Redesigning a nanobody against a DUF2508 family protein

The target is a DUF2508 family protein from an unclassified member of the Lachnospiraceae, and the 71 residues used here may be just one domain of it.

Target sequence: MIFSSRGKKEQALPCFQNDVRAELTELKQRMNEAYARLDYTTDPMLIDSCIYEINATSLRYEYLLGQLKKL

The site is largely helical. Its middle is greasy, with Met31, Tyr35, Leu38, Ile47, Ile51 and Ile54, and another patch is formed by Tyr61 and Leu65. Charged residues such as Lys28, Asp39, Asp48 and Lys69 lie among them.

The binder is a nanobody of 126 residues, numbered here straight along the chain rather than by an antibody scheme.

Starting nanobody: DVQLVESGGGLVQAGGSLRLSCAASGFISKVLYMYWGRQAPGKGREWVSGIKVKNGETAYASSVKGRFTISRDNAKNTLYLQMNNLKPEDTALYYCVKLALRLDEELDDELPYFYWGQGTQVTVSS

A model of the two together, with the target as the first chain:
Amino acid sequence: MIFSSRGKKEQALPCFQNDVRAELTELKQRMNEAYARLDYTTDPMLIDSCIYEINATSLRYEYLLGQLKKL
Amino acid sequence: DVQLVESGGGLVQAGGSLRLSCAASGFISKVLYMYWGRQAPGKGREWVSGIKVKNGETAYASSVKGRFTISRDNAKNTLYLQMNNLKPEDTALYYCVKLALRLDEELDDELPYFYWGQGTQVTVSS
């Protein structure tokens, strides 16, 4: 059941979880792509940029993961 | 939980050398990338040098290239940074980082995770 009788809460919970899981999947793909770029990047400034991107994406990932685990 | 511990920092005169070490308190599976960063007083964190675990390729920030050498001990999974010809601008808290994939049982998926050290202070006097 993706609904609750109290309105949309139970229905929204499965949809919310699916939306969060979709974003987590996208963030993981972005991290993999940034890591792949790190493999071939030799310019120090671009390496630094890749590291910041992976860090920022990882933080958002952990935030959304924490939101999912509360439910 | 696994913690990274840096050692080898200290006070050194310009032109001197130090060798930093980074050990883990336990096993970390599926490490993808390891690196040293540094943070000078009042400044943001700066990436210094890294090793890609898969192929062993190393890279360096332009400010340290030719003076610093990153390496690892395969058997003990210890990360090192040999720092030669140190300059006052190298003064910073140096920290090691490992990027790994870690299983999250609730999602049944492997997730990126950064393991951080607390850092070791390097001070280069002029």

In the starting model, CDR1 and framework residue Trp47 cover the greasy middle, CDR2 reaches Leu38 and Asp39 through Lys52, and the long CDR3 spans the rest. Nothing here was tested at the bench: the structures and the effects on binding are all model predictions. Each variant is compared with the template, meaning the best design so far.

1. The first variant carried F114L, in CDR3. It was predicted to bind about as well as the template, which stayed in place. Phe114 had rested against the target's Ile54, Asn55 and Ser58; Leu114 kept the first two and lost Ser58. Elsewhere, binder Arg102 gained a salt bridge with target Glu62. Leucine is smaller than phenylalanine but still greasy, which may be why so little changed.

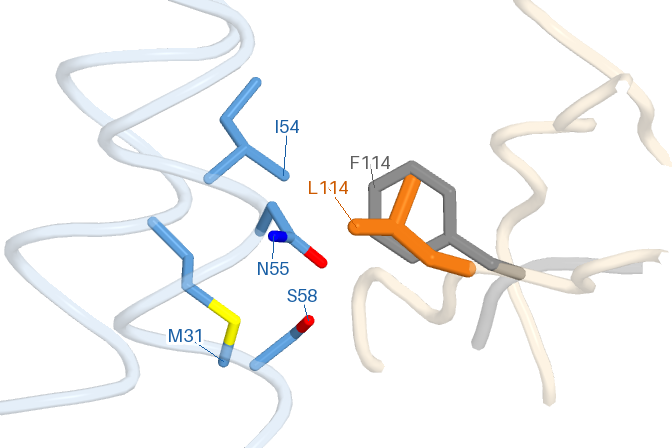
Close-up of F114L in the binder (old side chain gray, new one orange), with target residues Met31, Ile54, Asn55 and Ser58 in blue. These views use one predicted model apiece and draw its polar contacts as dashes; the text goes by what most predictions agree on, which may be fewer bonds.

2. The next variant, L107T, also changed CDR3. In silico it came out level with the template, so the starting design was kept. Leu107 sat against target Leu65, and Thr107 did the same. Threonine is more polar but retains a methyl group, which probably preserves some of the greasy contact.

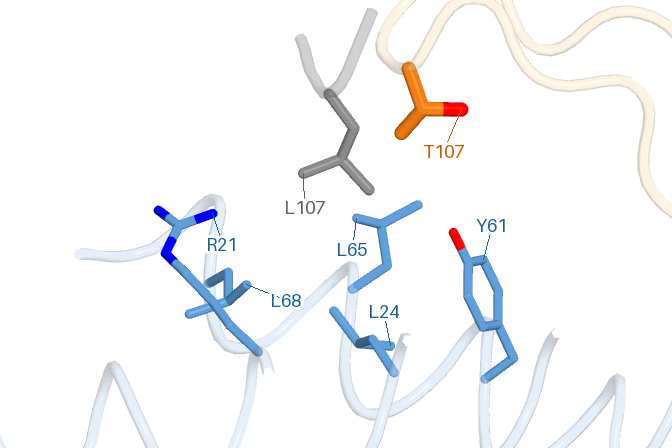
Close-up of L107T in the binder, with target residues Arg21, Leu24, Tyr61, Leu65 and Leu68.

3. P112R put a long, positively charged side chain in CDR3. No real difference from the template was predicted, and the template did not change. Pro112 had touched target Met31, whereas the model could not place Arg112 with confidence. The contacts do not explain why losing a defined position cost so little.

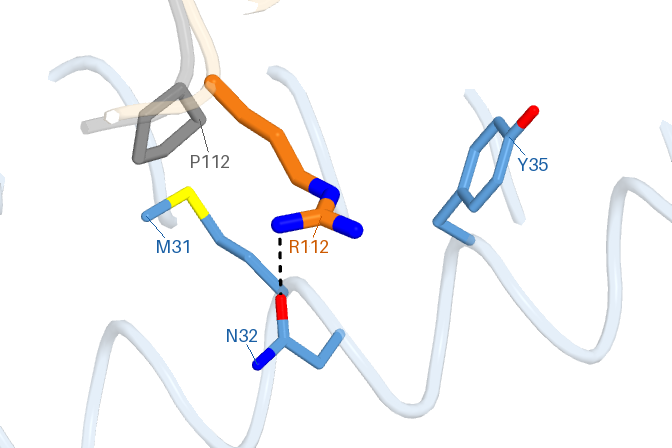
Close-up of P112R in the binder, with target residues Met31, Asn32 and Tyr35.

4. L32Q/L111G paired a mutation in CDR1 with one in CDR3. The prediction was again a near tie, and the template held. Gln32 stayed against target Tyr35, as Leu32 had. Leu111 had covered target Tyr61, while Gly111, with no side chain to offer, only grazed Lys28 and Asn32. Binder Leu99 picked up a contact with target Tyr35, which may have made up for part of that loss.

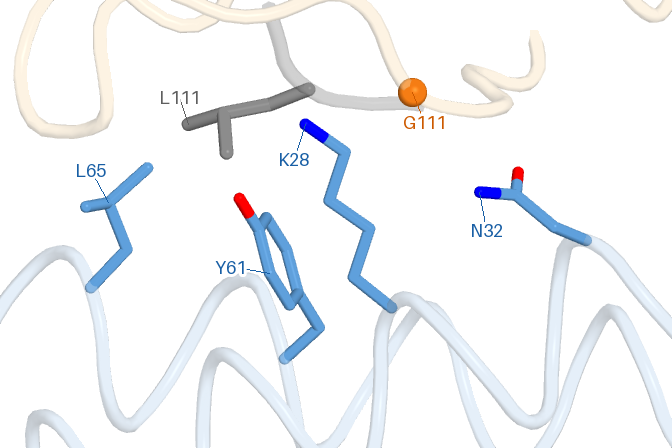
Close-up of L111G in the binder, with target residues Lys28, Asn32, Tyr61 and Leu65.

5. Y33E/E110A/F114N changed one CDR1 residue and two in CDR3. This variant underperformed the template in silico, and the template was retained. Tyr33 had covered target Leu38 and Ile51, Phe114 had covered Ile54, Asn55 and Ser58, and Glu110 had made slight contact with Lys28. None of the three replacements was placed reliably. Putting a charged and a polar side chain where aromatic rings had met greasy residues is a likely part of the problem, but the mutations cannot be separated.

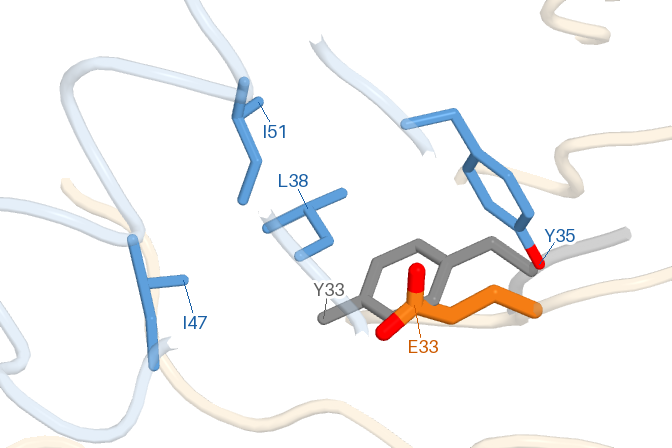
Close-up of Y33E in the binder, with target residues Tyr35, Leu38, Ile47 and Ile51.

6. L32F/P112G combined a CDR1 mutation with one in CDR3. Its predicted binding matched the template's, so the starting design remained the reference. Phe32 lay against target Tyr35, just as Leu32 had. Gly112 gave up the proline's contact with Met31, but its backbone formed a hydrogen bond to target Tyr35. That exchange may be roughly even, though the pair does not show what either mutation does alone.

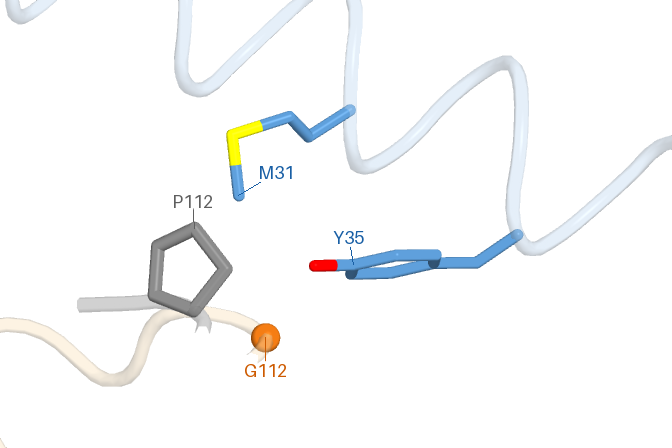
Close-up of P112G in the binder, with target residues Met31 and Tyr35.

7. L111D placed a negative charge in CDR3 where leucine had met target Tyr61. The model saw little to choose between this variant and the template, which was kept. Asp111 had no dependable placement, so its contacts offer no explanation for the tie.

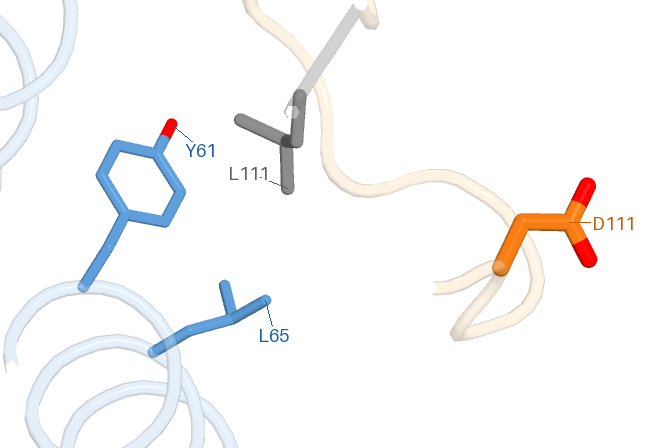
Close-up of L111D in the binder, laid onto the earlier design's pose, with target residues Tyr61 and Leu65.

8. L32F was then made by itself, in CDR1. It outperformed the template in silico and became the new template. Both the old leucine and the new phenylalanine sat against target Tyr35, but phenylalanine brings a larger, aromatic surface, which probably suits a tyrosine better. The same mutation had only tied when joined to P112G, so the glycine may have cancelled the benefit.

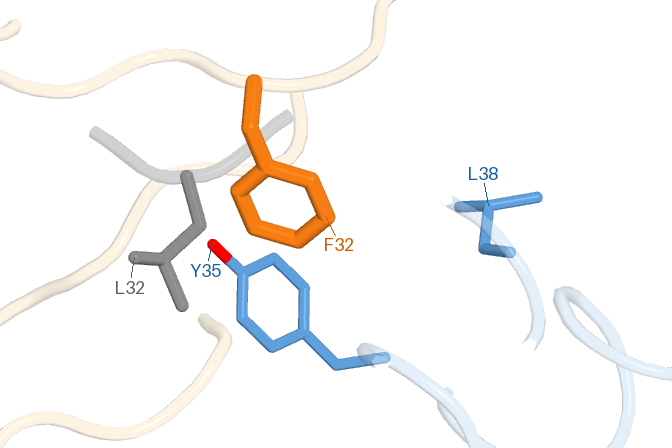
Close-up of L32F in the binder, with target residues Tyr35 and Leu38.

9. L111I/F114V, both in CDR3, were built on the Phe32 design. The pair brought a predicted gain and was carried forward as the template. Leu111 had touched target Lys28, Met31 and Tyr61; Ile111 kept Lys28 and Tyr61. Phe114 had sat on Ile54 and Asn55, while Val114 met Ser58 instead. Around them, binder Tyr35 gained a hydrogen bond to target Asn55, the backbone of binder Arg45 gained one to Tyr52, and binder Pro112 reached target Tyr35, while binder Leu101 let go of that residue. The new hydrogen bonds may have helped, but the two mutations were not tested apart.

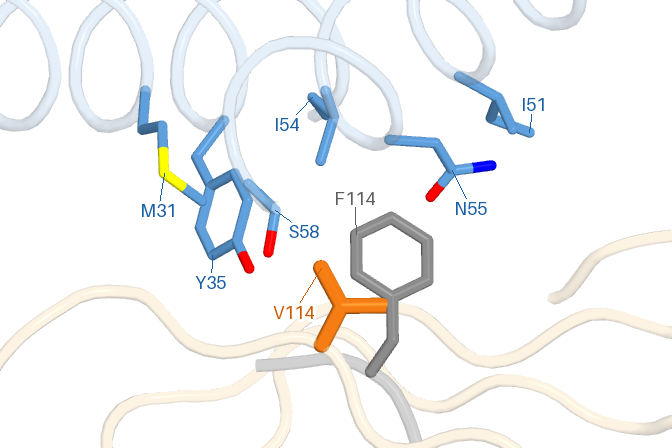
Close-up of F114V in the binder, with target residues Met31, Tyr35, Ile51, Ile54, Asn55 and Ser58.

10. A100D/E106D/E110I made three changes along CDR3. A large predicted loss followed, and the template stood. Ala100 had brushed target Tyr35, Glu106 had lain along Lys69, and Glu110 had lightly met Lys28. The model could not settle any of the new side chains. Asp106 keeps the negative charge but is shorter than glutamate, so it may reach Lys69 less well; how much each mutation contributed is unknown.

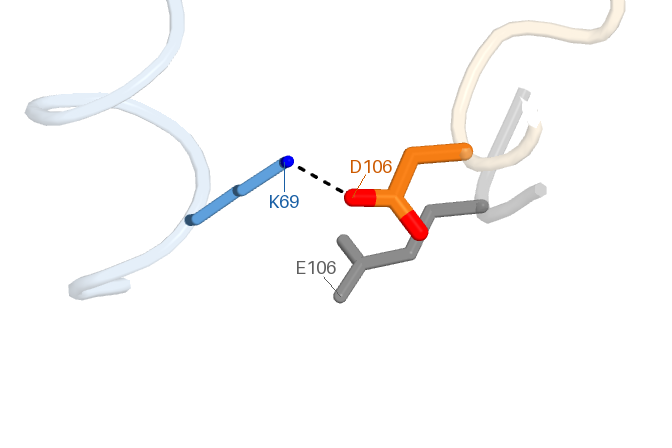
Close-up of E106D in the binder, with target residue Lys69.

11. Y35S shortened a CDR1 side chain. It is expected to hurt binding, and the template was left as it was. Binder Tyr35 had covered target Ile51 and hydrogen-bonded to Asn55; Ser35 held no lasting contact with the target. Binder Tyr33, Glu106 and Ile111 gained contacts with Ile47, Leu65 and Met31, but several others disappeared, including backbone hydrogen bonds from binder Arg45 and Tyr113. Serine is probably too small and polar to cover Ile51.

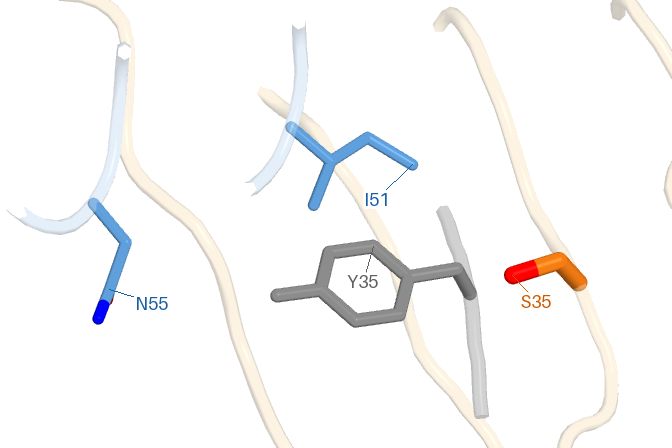
Close-up of Y35S in the binder, with target residues Ile51 and Asn55.

12. A100W swapped one of the smallest side chains in CDR3 for the largest. The variant fell far behind the template in silico and was not adopted. Ala100 had merely skimmed target Tyr35, and Trp100 found no trustworthy position. The likeliest reason is bulk: this spot seems to have little room for a large side chain.

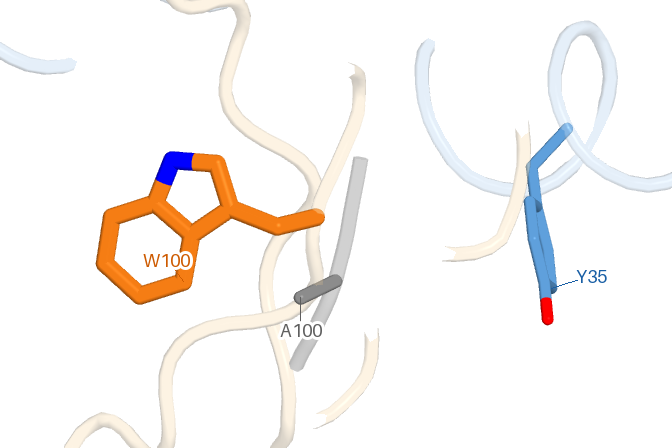
Close-up of A100W in the binder, with target residue Tyr35.

13. Y33F/Y35F/I111Q altered two CDR1 tyrosines and one CDR3 residue. Much weaker binding was predicted, and the template was unchanged. Binder Tyr33 had met target Leu38 and Ile51, binder Tyr35 had met Ile51 and hydrogen-bonded to Asn55, and Ile111 had met Lys28 and Tyr61. All three new side chains lacked a confident placement. Phenylalanine has no hydroxyl with which to keep the bond to Asn55, but that may be only part of the loss, since glutamine also replaced a greasy residue.

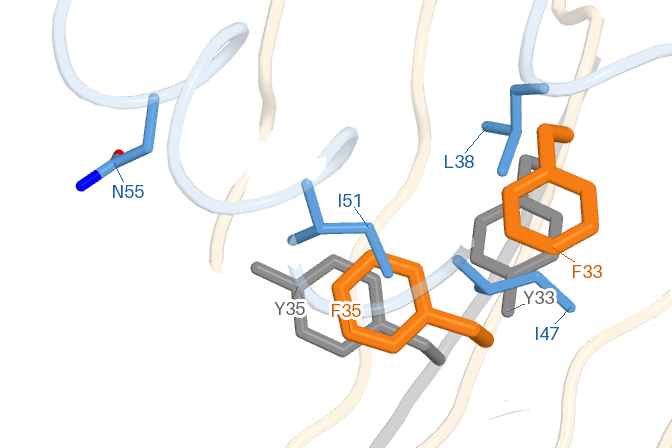
Close-up of Y33F and Y35F in the binder, with target residues Leu38, Ile47, Ile51 and Asn55.

14. K54N/E106L/P112L joined a CDR2 mutation to two in CDR3. This variant is expected to bind better than the template, and it took over that role. Lys54 had made no lasting contact, while Asn54 touched target Tyr35 and Asp39 lightly. Glu106 had lain on Lys69; Leu106 turned to Leu65 and Leu68. Leu112 kept proline's contacts with Met31 and Tyr35 but not the one with Lys28. Binder Tyr33, Leu99 and Asp104 gained contacts with Ile47, Ile51 and Leu65, although the hydrogen bonds from binder Tyr35 and Arg45 were lost, as was Trp47's contact with Ile47. Leucine's match to a greasy patch probably contributed, but the three mutations came as a set.

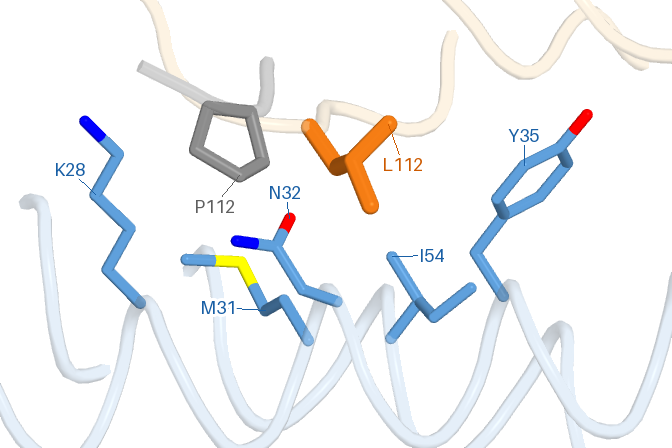
Close-up of P112L in the binder, with target residues Lys28, Met31, Asn32, Tyr35 and Ile54.

15. D104V/L112P/V114L changed three CDR3 positions, returning 112 to its original proline. The predicted loss was large, and the template stayed. Asp104 had hydrogen-bonded to target Tyr61 and touched Leu65; Val104 kept only Leu65. Pro112 met Met31 and Asn32 but not Tyr35, and Leu114 lost Val114's contact with Ile51. Trp47 regained Ile47, yet Leu99 lost both Tyr35 and Ile51, and Trp116 lost Tyr52. Valine's side chain cannot form hydrogen bonds, which may account for some of the damage, but no one mutation can be blamed.

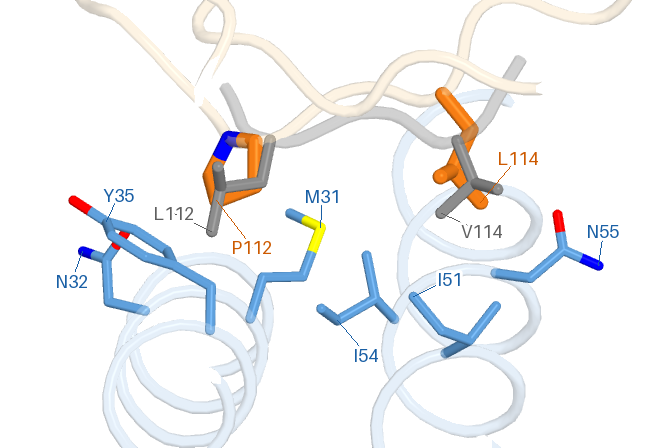
Close-up of L112P and V114L in the binder, with target residues Met31, Asn32, Tyr35, Ile51, Ile54 and Asn55.

16. Y35H returned to the CDR1 position where serine and phenylalanine had appeared. It was predicted to improve on the template and replaced it. Binder Tyr35 had rested on target Ile51, and His35 did too. Histidine keeps an aromatic ring in a smaller side chain, which may fit better here, but the contacts themselves do not account for the gain.

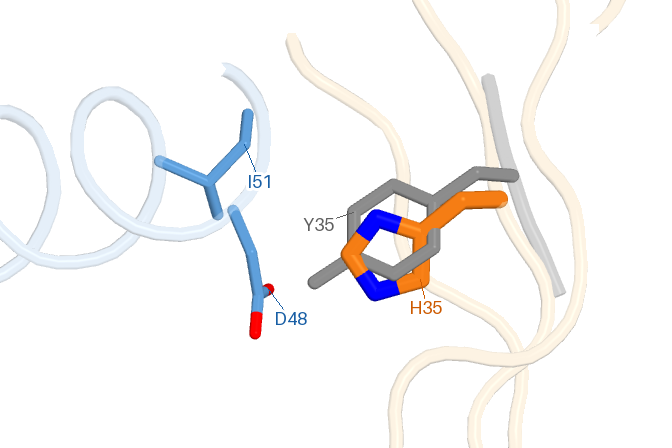
Close-up of Y35H in the binder, with target residues Asp48 and Ile51.

That last variant is the best design overall. It carries L32F, Y35H, K54N, E106L, L111I, P112L and F114V, and is predicted to bind far better than the starting nanobody, through an interface modelled with confidence.

Final nanobody: DVQLVESGGGLVQAGGSLRLSCAASGFISKVFYMHWGRQAPGKGREWVSGIKVNNGETAYASSVKGRFTISRDNAKNTLYLQMNNLKPEDTALYYCVKLALRLDELLDDEILYVYWGQGTQVTVSS

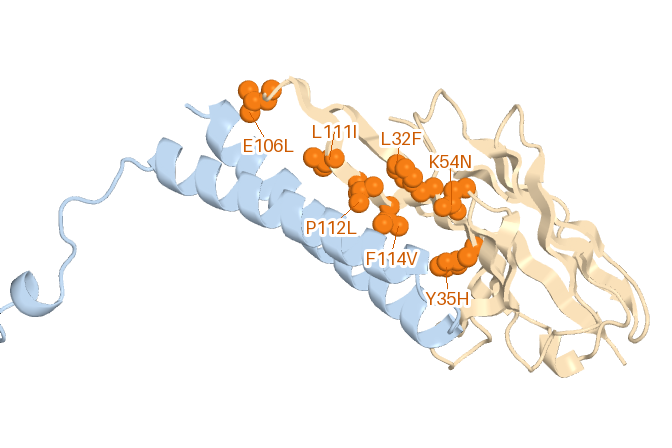
The whole final complex, with the target pale blue, the binder pale orange, and the side chains that differ from the start shown as orange spheres.

What does this target want from a binder? The predictions favor aromatic side chains in CDR1. Phenylalanine at 32 suits target Tyr35. Position 35 needs a ring over Ile51, with histidine ahead of tyrosine and serine a poor substitute; phenylalanine was tried only within a losing set. Tyr33, over Leu38, Ile47 and Ile51, is best left alone, since both of its replacements came in variants that lost.

In CDR3, the predictions favor greasy side chains of moderate size: leucine at 106 facing Leu65 and Lys69, isoleucine at 111 by Met31 and Tyr61, leucine at 112 by Met31 and Tyr35, and valine at 114 by Ile51 and Ile54. These choices arrived in combinations, so their separate worth is uncertain, and 107, 111 and 112 each tolerated a polar or charged residue in the starting design. Position 100 should stay small, as tryptophan there was heavily penalized.

Polar contacts frame this greasy core. In the final model, binder Lys52 hydrogen-bonds to the backbone of Leu38, Asp39 and Thr41, Asn54 bonds to Asp39, and Asp104 bonds to Tyr61. Arg102 and Asp109 form salt bridges with Glu62 and Lys28. Replacing Asp104 with valine was part of a badly losing set, so keeping it looks prudent; Lys52, Arg102 and Asp109 were never varied, so their importance is inferred from contacts alone. The main things to avoid are bulk at 100, loss of the ring at 35, and several simultaneous changes in CDR3 that leave its side chains without a clear place to sit.